User: I have a nanobody (VHH) of 124 residues and a target, the Gnk2-homologous domain of putative cysteine-rich repeat secretory protein 16 from Arabidopsis thaliana. The sequences are these.
Target: YLNHKCLANQGKYKPGSWYEKKLQSIIVSIGSGDGFTLGYDMMALGKDSDYVAVTNQCRGDSNGSMCRSCFATAIARVTRCPRYKGAIIWYDQCTLQISPFDT
Starting nanobody: QVQLQESGGGLVQAGGSLRLSCATSTHLSNLFAVAWFRQAPGKEREFVAVLIIKSGFTDYANSVKNRFTISRDNAKNTVYLQMNSLKPEDTAVYYCAATSRREVNDSPSYFDNWGQGTQVTVSS

This is the structural model for those sequences.
């Protein structure tokens, strides 16, 4: 664990909201996928003001199982940004980004 | 190449129900999302519903919320659209669409594979 940044200017979501349900859907889909072999995955759902994207970027030397473990650890640390629509979590092996917009 | 085939369209009176089927040529687990779109005469193709395969998440166009339900049968590699309380404005050609890309919204451009469509006509 290196650092985190909660992006307050991107707003918060309510518990049980569609934003939370979409975020959890993307987290499950990345976690069960095979993007860890490449060391990069990005998934997004939605439209306009109802958009959610998650990006996981691993170091070039942290592909495969190390990338998967880093992603799981980073997701567990998202509680440091409770209900923020935007967050960045930095670990030695990977960076996790959650965004309410495309970019 | 993933092939999609819709079935179950037809003529129905307002207030009636239909179930559309979309058979895929691949295991659903090979796809990221399956969606339904529709196109009425003189209009652009519009989003109806989406299913995210791995998570089971579903979303709907506001005009069909609480009336339509997207579902699946993994053993048959088939996605369904249950349409209840049908209205004349639901009349359209209904298309099944699928993608293996990891980004999806309500735009047809996000989907790589399309069926040929099935006509649904709701009479008043």
């Amino acid at each position: 664990y290196l650092n985190h940044k909660c992006l307050a200017n991107q707003g918060k979501y309510k518990p049980g909201s569609w934003y939370e349900k979409k975020l959890q859907s993307i987290i499950v889909s990345i976690g069960s996928g095979d993007g860890f072999t490449l060391g990069y995955d990005m998934m997004a759902l939605g439209k306009d003001s109802d958009y959610v994207a998650v990006t996981n970027q691993c170091r070039g030397d942290s592909n495969g199982s190390m990338c998967r473990s880093c992603f799981a650890t980073a997701i567990a640390r998202v509680t440091r940004c409770p209900r923020y629509k935007g967050a960045i979590i930095w670990y030695d092996q990977c960076t996790l980004q959650i965004s309410p917009f495309d970019t | 190449q993933v092939q999609l085939q819709e079935s179950g369209g037809g003529l129905v009176q307002a207030g009636g129900s239909l179930r559309l089927s979309c058979a895929t040529s691949t295991h659903l687990s090979n796809l990221f999302a399956v969606a339904w779109f529709r196109q009425a005469p003189g209009k652009e193709r519009e989003f109806v519903a989406v299913l995210i395969i791995k998570s089971g998440f579903t979303d709907y166009a506001n005009s069909v919320k609480n009336r339509f339900t997207i579902s699946r049968d993994n053993a048959k590699n088939t996605v369904y659209l249950q349409m209840n309380s049908l209205k004349p404005e639901d009349t359209a050609v209904y298309y099944c669409a699928a993608t293996s890309r990891r980004e999806v919204n309500d735009s047809p451009s996000y989907f790589d594979n399309w069926g040929q469509g099935t006509q649904v006509t709701v009479s008043s």
How does the starting design sit on the target?

Expert: Its placement can't be trusted: the modelled complex gives no reliable pose, so no contact can be assigned to any binder residue. Nothing here has been measured in a binding experiment; structures and effects alike are computed predictions. The starting design is the first parent, and a mutant replaces it only if it is predicted to bind better.

User: Begin with N105->D. What does that residue do, and what does the mutation change?

Expert: N105 is in CDR3, the binder's longest loop, and its contacts in the parent are unknown. The mutation keeps the size nearly constant but swaps a neutral amide for a negative charge. This mutant is expected to be a weaker binder, so the parent stays. D105 has no dependable placement either, which leaves the cause open.

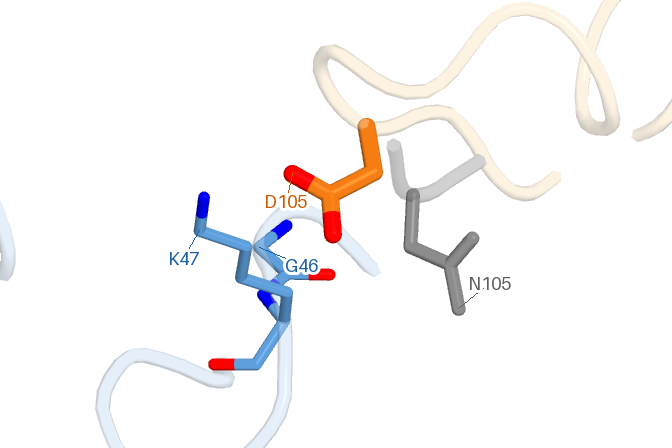
Close-up of N105->D, with the old side chain in gray, the new one in orange and the target's G46 and K47 in blue. The close-ups each come from a single predicted structure, whose polar contacts are dashed; only those that persist from model to model count as bonds in the text.

User: Now F32->Y/R102->Y, on the same parent.

Expert: F32 is in CDR1 and R102 in CDR3, both without an assignable contact. One mutation adds a hydroxyl to an aromatic ring; the other trades a long positive side chain for a neutral aromatic one. The pair is predicted to be a weaker binder and is dropped. The new tyrosines can't be placed with confidence, so the loss can't be pinned on either.

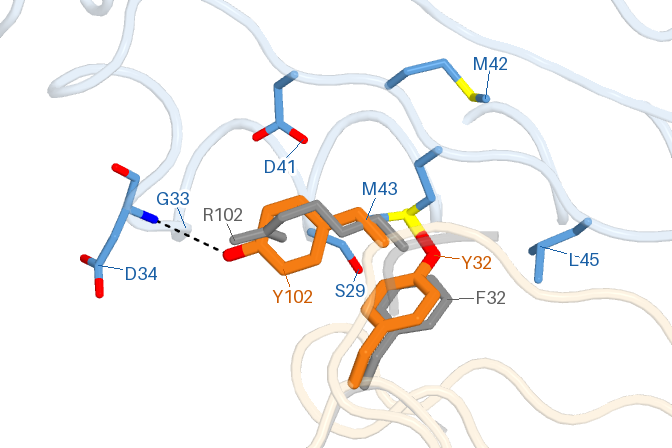
Close-up of R102->Y and F32->Y with target residues S29, G33, D34, D41, M42, M43 and L45.

User: What about S55->R/D106->N?

Expert: S55 is a small polar residue in CDR2, and D106 is an acidic one in CDR3; the parent's model shows no trustworthy contact for either. Together the mutations add a bulky positive charge and remove a negative one. The double mutant is expected to bind more weakly, and the parent is kept. Its pose is uncertain too, so the two effects can't be separated.

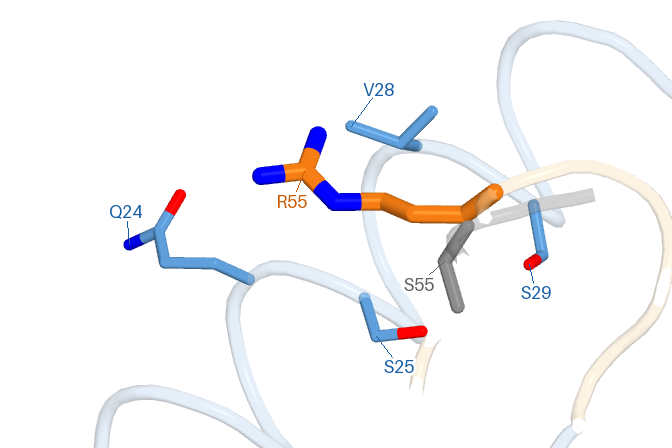
Close-up of S55->R with target residues Q24, S25, V28 and S29.

User: Then V104->I/N105->D, both in CDR3?

Expert: Neither old residue has a known partner. V104->I adds a little greasy bulk, while N105->D brings back the charge swap already tried alone. Again the model expects a weaker binder, and the parent stands. With no reliable contacts before or after, the added isoleucine can't be judged separately.

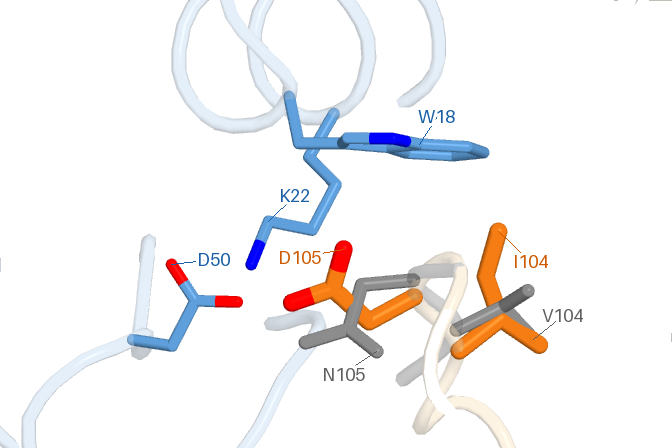
Close-up of V104->I and N105->D, the old binder laid onto the new pose, with target residues W18, K22 and D50.

User: Next, E103->D/S109->P.

Expert: Both are CDR3 residues with no assignable contact in the parent. E103->D keeps the negative charge on a shorter side chain; S109->P puts in a residue that restricts the backbone. The mutant is predicted to be a weaker binder, so it isn't carried forward. A stiffer loop could matter, but the models are too unsure to show it.

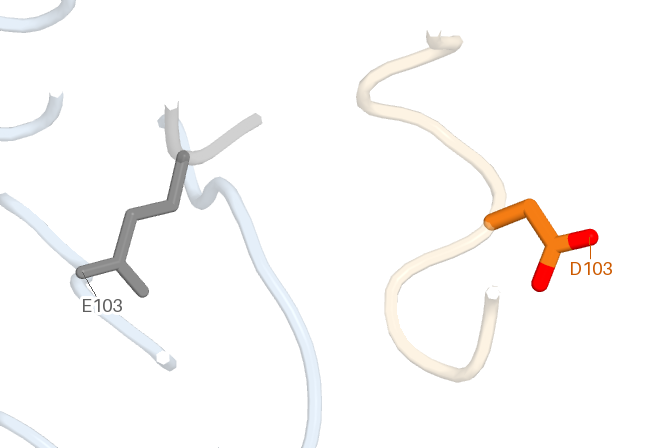
Close-up of E103->D, the old binder laid onto the new pose, with no target residue close enough to be drawn.

User: And S55->Y/Y110->V?

Expert: S55 in CDR2 and Y110 late in CDR3 have no dependable contacts in the parent. The mutations put an aromatic ring at 55 and take one away at 110. The outcome is a weaker predicted binder, and the parent is unchanged. Neither new side chain has a settled position, so the contacts offer no explanation.

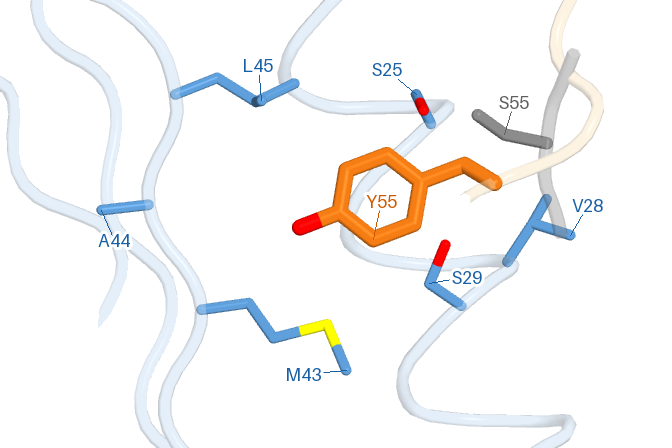
Close-up of S55->Y with target residues S25, V28, S29, M43, A44 and L45.

User: Consider V104->I/N105->G.

Expert: These are the same two CDR3 positions as before, still without known contacts. This time position 105 loses its side chain altogether, and glycine usually makes a loop more flexible. The pair is expected to be a weaker binder than the parent, which remains in place. The pose is still unreliable, so flexibility is only a possible factor.

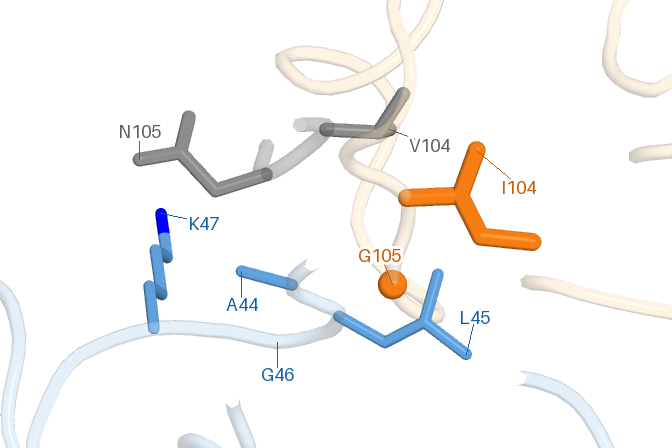
Close-up of V104->I and N105->G with target residues A44, L45, G46 and K47.

User: R102->F on its own?

Expert: R102 is the CDR3 arginine whose partners the parent's model can't settle. Phenylalanine removes its positive charge and its hydrogen-bonding ability. The single mutant is predicted to be a weaker binder, and the parent holds. Losing the charge may be the cost, though no confident contact confirms it.

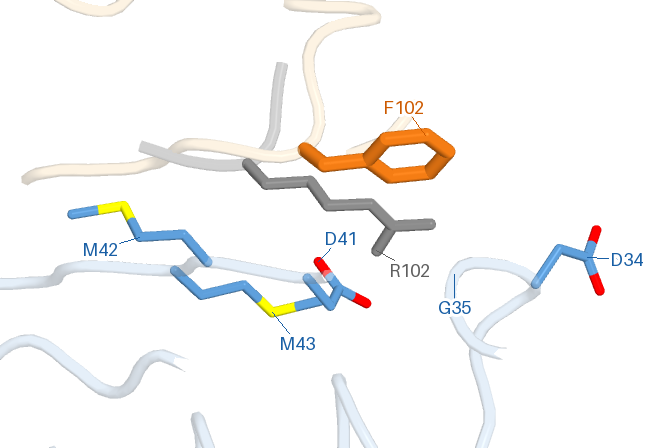
Close-up of R102->F with target residues D34, G35, D41, M42 and M43.

User: What if V104 becomes aromatic, V104->F?

Expert: V104 is a mid-sized hydrophobic residue in CDR3, again with no contact to rely on. Here the prediction is essentially level: V104->F is expected to bind about as well as the parent, so the parent is retained. F104 is no better placed, and the models don't say why the extra bulk makes so little difference.

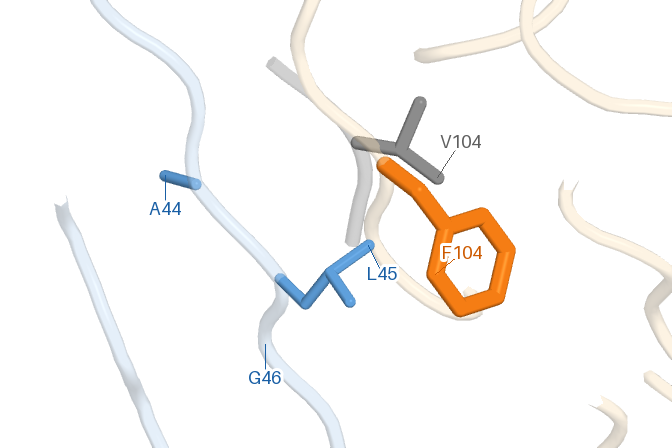
Close-up of V104->F with target residues A44, L45 and G46.

User: Try F32->N/N105->D.

Expert: F32 is in CDR1 and N105 in CDR3, and the parent gives neither a reliable contact. The mutations replace an aromatic ring with a small polar group and add a negative charge. This mutant is expected to be a far stronger binder and becomes the new parent. It also has contacts that can be read: N32 only grazes the target's M43, and D105 hydrogen-bonds to the target's Y51. N105->D alone is predicted to weaken binding, so that hydrogen bond can't explain the gain by itself. F32->N has not been tested alone, so the credit stays shared.

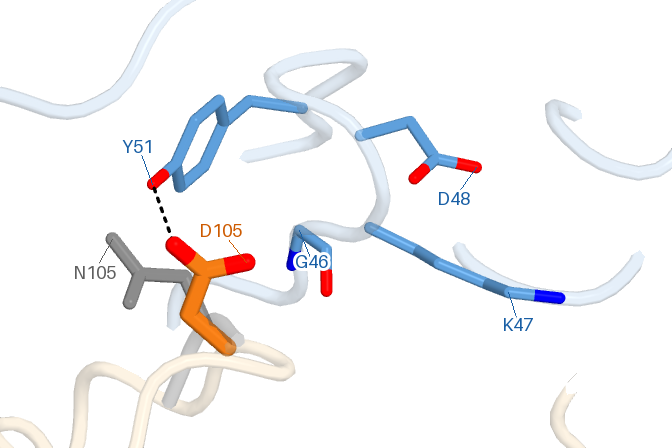
Close-up of N105->D with target residues G46, K47, D48 and Y51.

User: On this new parent, what about I52->N?

Expert: I52, in CDR2, rests against M43 and L45, two hydrophobic residues on a strand of the target. The mutant is predicted to be a far weaker binder, and the parent is kept. N52 has no reliable pose at all. The likely reason is polarity: an asparagine is a poor match for a greasy patch that isoleucine covers well.

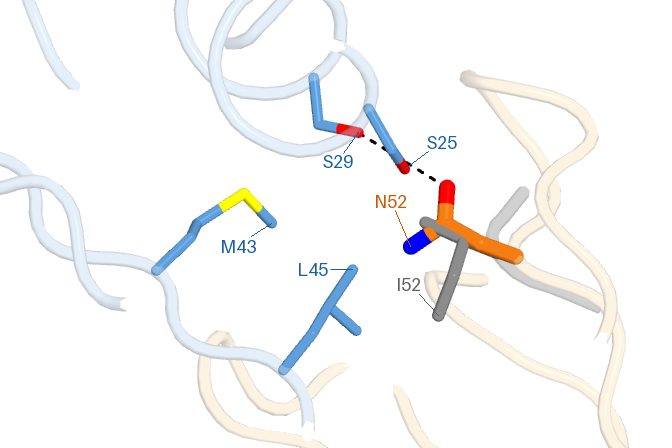
Close-up of I52->N with target residues S25, S29, M43 and L45.

User: V34->M/E103->I?

Expert: V34, in CDR1, has no steady contact with the target. E103, in CDR3, lies against M42 with its negative charge close to another, the target's D102. The double mutant is expected to be a stronger binder and becomes the parent. M34 still has no steady target contact, while I103 keeps M42 and adds A44. Replacing an acid near D102 with a hydrophobic side chain probably helps, but V34->M can't be ruled out as a contributor.

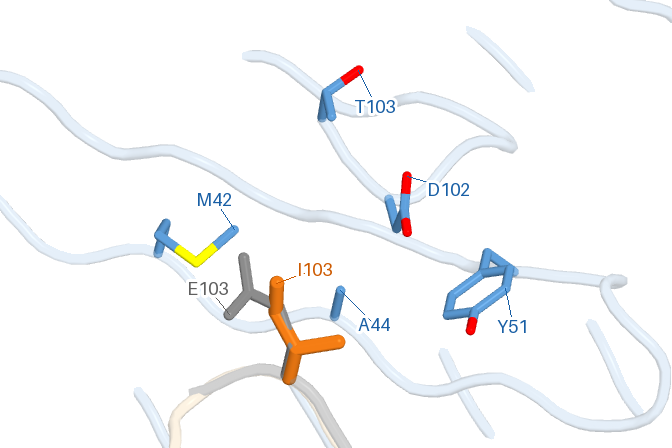
Close-up of E103->I with target residues M42, A44, Y51, D102 and T103.

User: Now N32->M/F57->D.

Expert: N32 just grazes M43. F57, in CDR2, does much more, covering W18, K21, K22 and S25 on a target helix as well as L45 on the strand. This mutant is predicted to be a weaker binder, so the parent stays. M32 sits more fully on M43, D57 forms a salt bridge with K22 and still touches S25, and D59 gains a hydrogen bond to W18. In exchange, I52 leaves M43, and two hydrogen bonds disappear: one from the backbone of Y60 to K47, the other from R102 to the backbone of M42. One salt bridge probably doesn't repay the lost aromatic surface, though the mutations aren't separated.

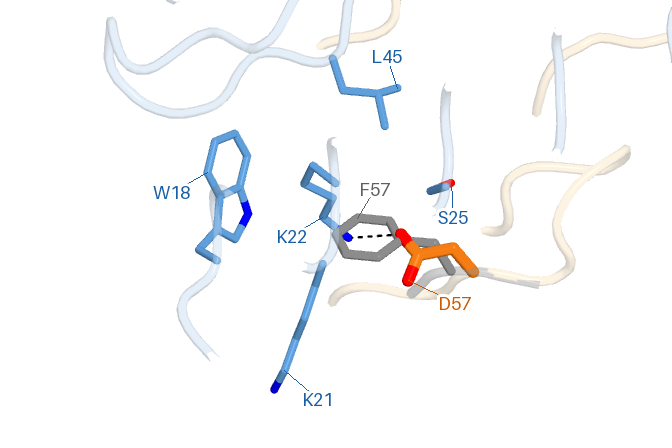
Close-up of F57->D with target residues W18, K21, K22, S25 and L45.

User: S55->R by itself, now that the pose is readable?

Expert: S55 hydrogen-bonds to the target's S25 and sits snugly against S25 and V28. The mutant is expected to be a far weaker binder, and the parent is retained. R55 has no trustworthy placement. Size is the likely problem, since a long charged side chain has to go where a small serine fits closely.

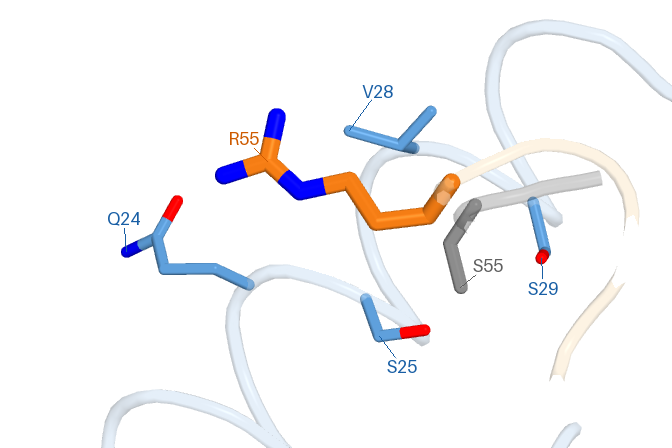
Close-up of S55->R with target residues Q24, S25, V28 and S29.

User: And F57->Y/D59->W?

Expert: F57 covers W18, K21, K22, S25 and L45. D59, also in CDR2, touches W18 and forms a salt bridge with K47. The prediction is a near tie with the parent, which therefore stays. Y57 keeps every one of the old contacts, as expected for a similar ring. W59 gives up the salt bridge and lies on L45 instead. Elsewhere N32 gains packing on M43, while I52 loses M43, D105 loses its hydrogen bond to Y51 and D106 moves off K47. These gains and losses may roughly cancel.

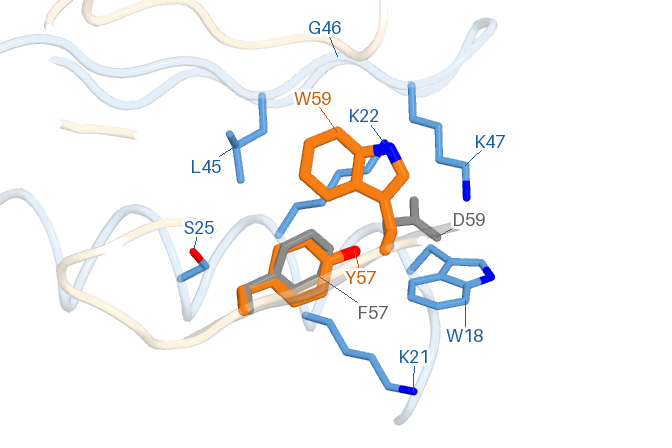
Close-up of F57->Y and D59->W with target residues W18, K21, K22, S25, L45, G46 and K47.

User: R102->N?

Expert: With a clear pose, R102 turns out to be busy. Its side chain forms a salt bridge with D41, hydrogen-bonds to the backbone of M42 and packs against M42 and M43, while its backbone pairs with that of A44. The mutant is predicted to be a far weaker binder, and the parent remains. N102 keeps the hydrogen bonds to M42 and A44 and the packing on M42, but loses D41 and M43. The missing salt bridge is the likeliest cause, as asparagine is shorter and uncharged.

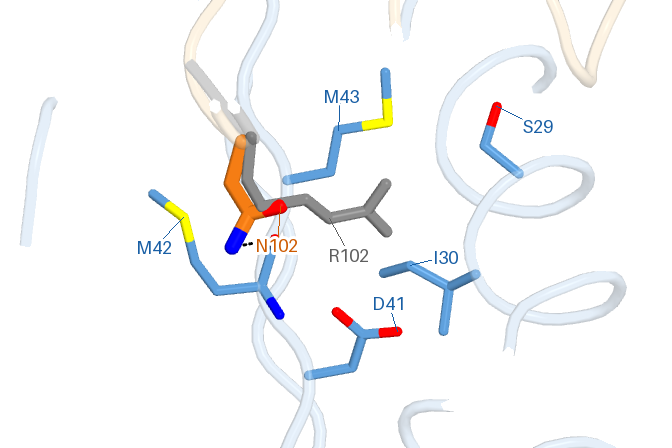
Close-up of R102->N with target residues S29, I30, D41, M42 and M43.

User: Y110->R?

Expert: Y110, near the end of CDR3, makes only slight contact with Y51 and D102. The mutant is expected to be a stronger binder and takes over as the parent. R110 forms a salt bridge with D102. Opposite charges are the probable reason, and as a single mutation this gain belongs to position 110 alone.

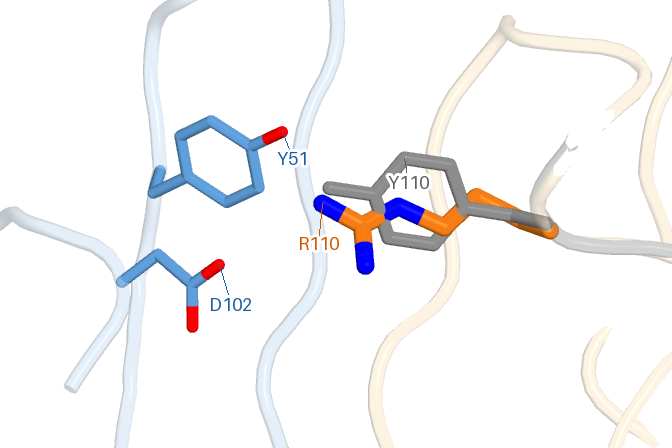
Close-up of Y110->R with target residues Y51 and D102.

User: What does N32->F/D105->N do to this parent?

Expert: N32 packs on M43, while D105 packs on G46 and Y51 and hydrogen-bonds to Y51. The mutant is predicted to be a far weaker binder, so the parent is kept. F32 actually gains L45 alongside M43, and N105 keeps the hydrogen bond to Y51 but no longer packs on it. R102 newly packs on D41 but loses its hydrogen bond to the M42 backbone, and I52 loses M43. These shifts seem modest for so large a drop, so the contacts explain it only in part.

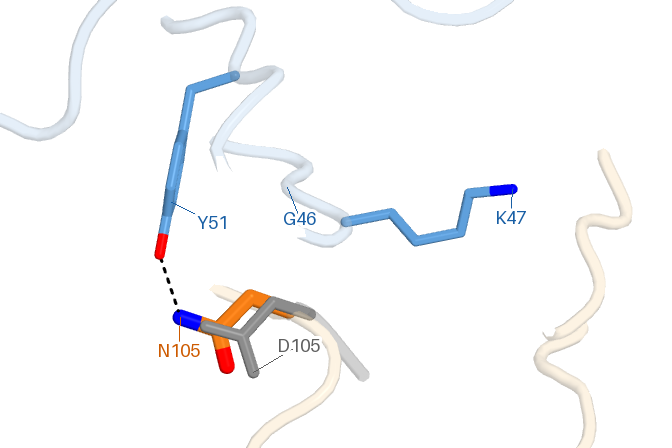
Close-up of D105->N with target residues G46, K47 and Y51.

User: Which design is the overall best, then?

Expert: It is the parent carrying F32->N, N105->D, V34->M, E103->I and Y110->R, and it is expected to be a far stronger binder than the starting design, with a confident predicted interface.
Best design: QVQLQESGGGLVQAGGSLRLSCATSTHLSNLNAMAWFRQAPGKEREFVAVLIIKSGFTDYANSVKNRFTISRDNAKNTVYLQMNSLKPEDTAVYYCAATSRRIVDDSPSRFDNWGQGTQVTVSS

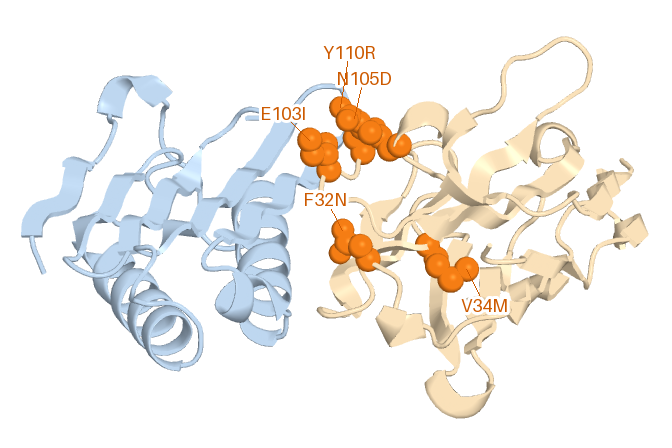
The whole final complex, with the target in pale blue, the binder in pale orange and the side chains that differ from the start as orange spheres.

User: What does this target want from a binder?

Expert: The predictions favor a CDR2 that covers the helix from W18 to S29 and the neighboring strand, with a CDR3 that runs along the strand from D41 to K47. In CDR2, position 52 needs a hydrophobic side chain for M43 and L45, and a polar one is costly. Position 55 favors a small serine beside S25 and V28; arginine is predicted to hurt, and tyrosine does no better in a paired test. Position 57 suits an aromatic ring: tyrosine keeps phenylalanine's contacts, while aspartate appears only in a weaker pair. The salt bridge from D59 to K47 may be replaceable, since the pair that loses it comes out level.

In CDR3, position 102 calls for arginine, which reaches D41; every replacement tried is predicted to be weaker, though tyrosine was tested only in a pair. Position 103 seems to favor a hydrophobic residue over an acid near D102, with V34->M sharing the credit. Position 110 favors a positive charge facing D102. Asparagine at 32 and aspartate at 105 look best together, but N105->D alone doesn't help the starting design, and the share due to each is unknown.

The things to avoid are polar groups against M43 and L45, bulk at position 55, and negative charge close to D41 or D102.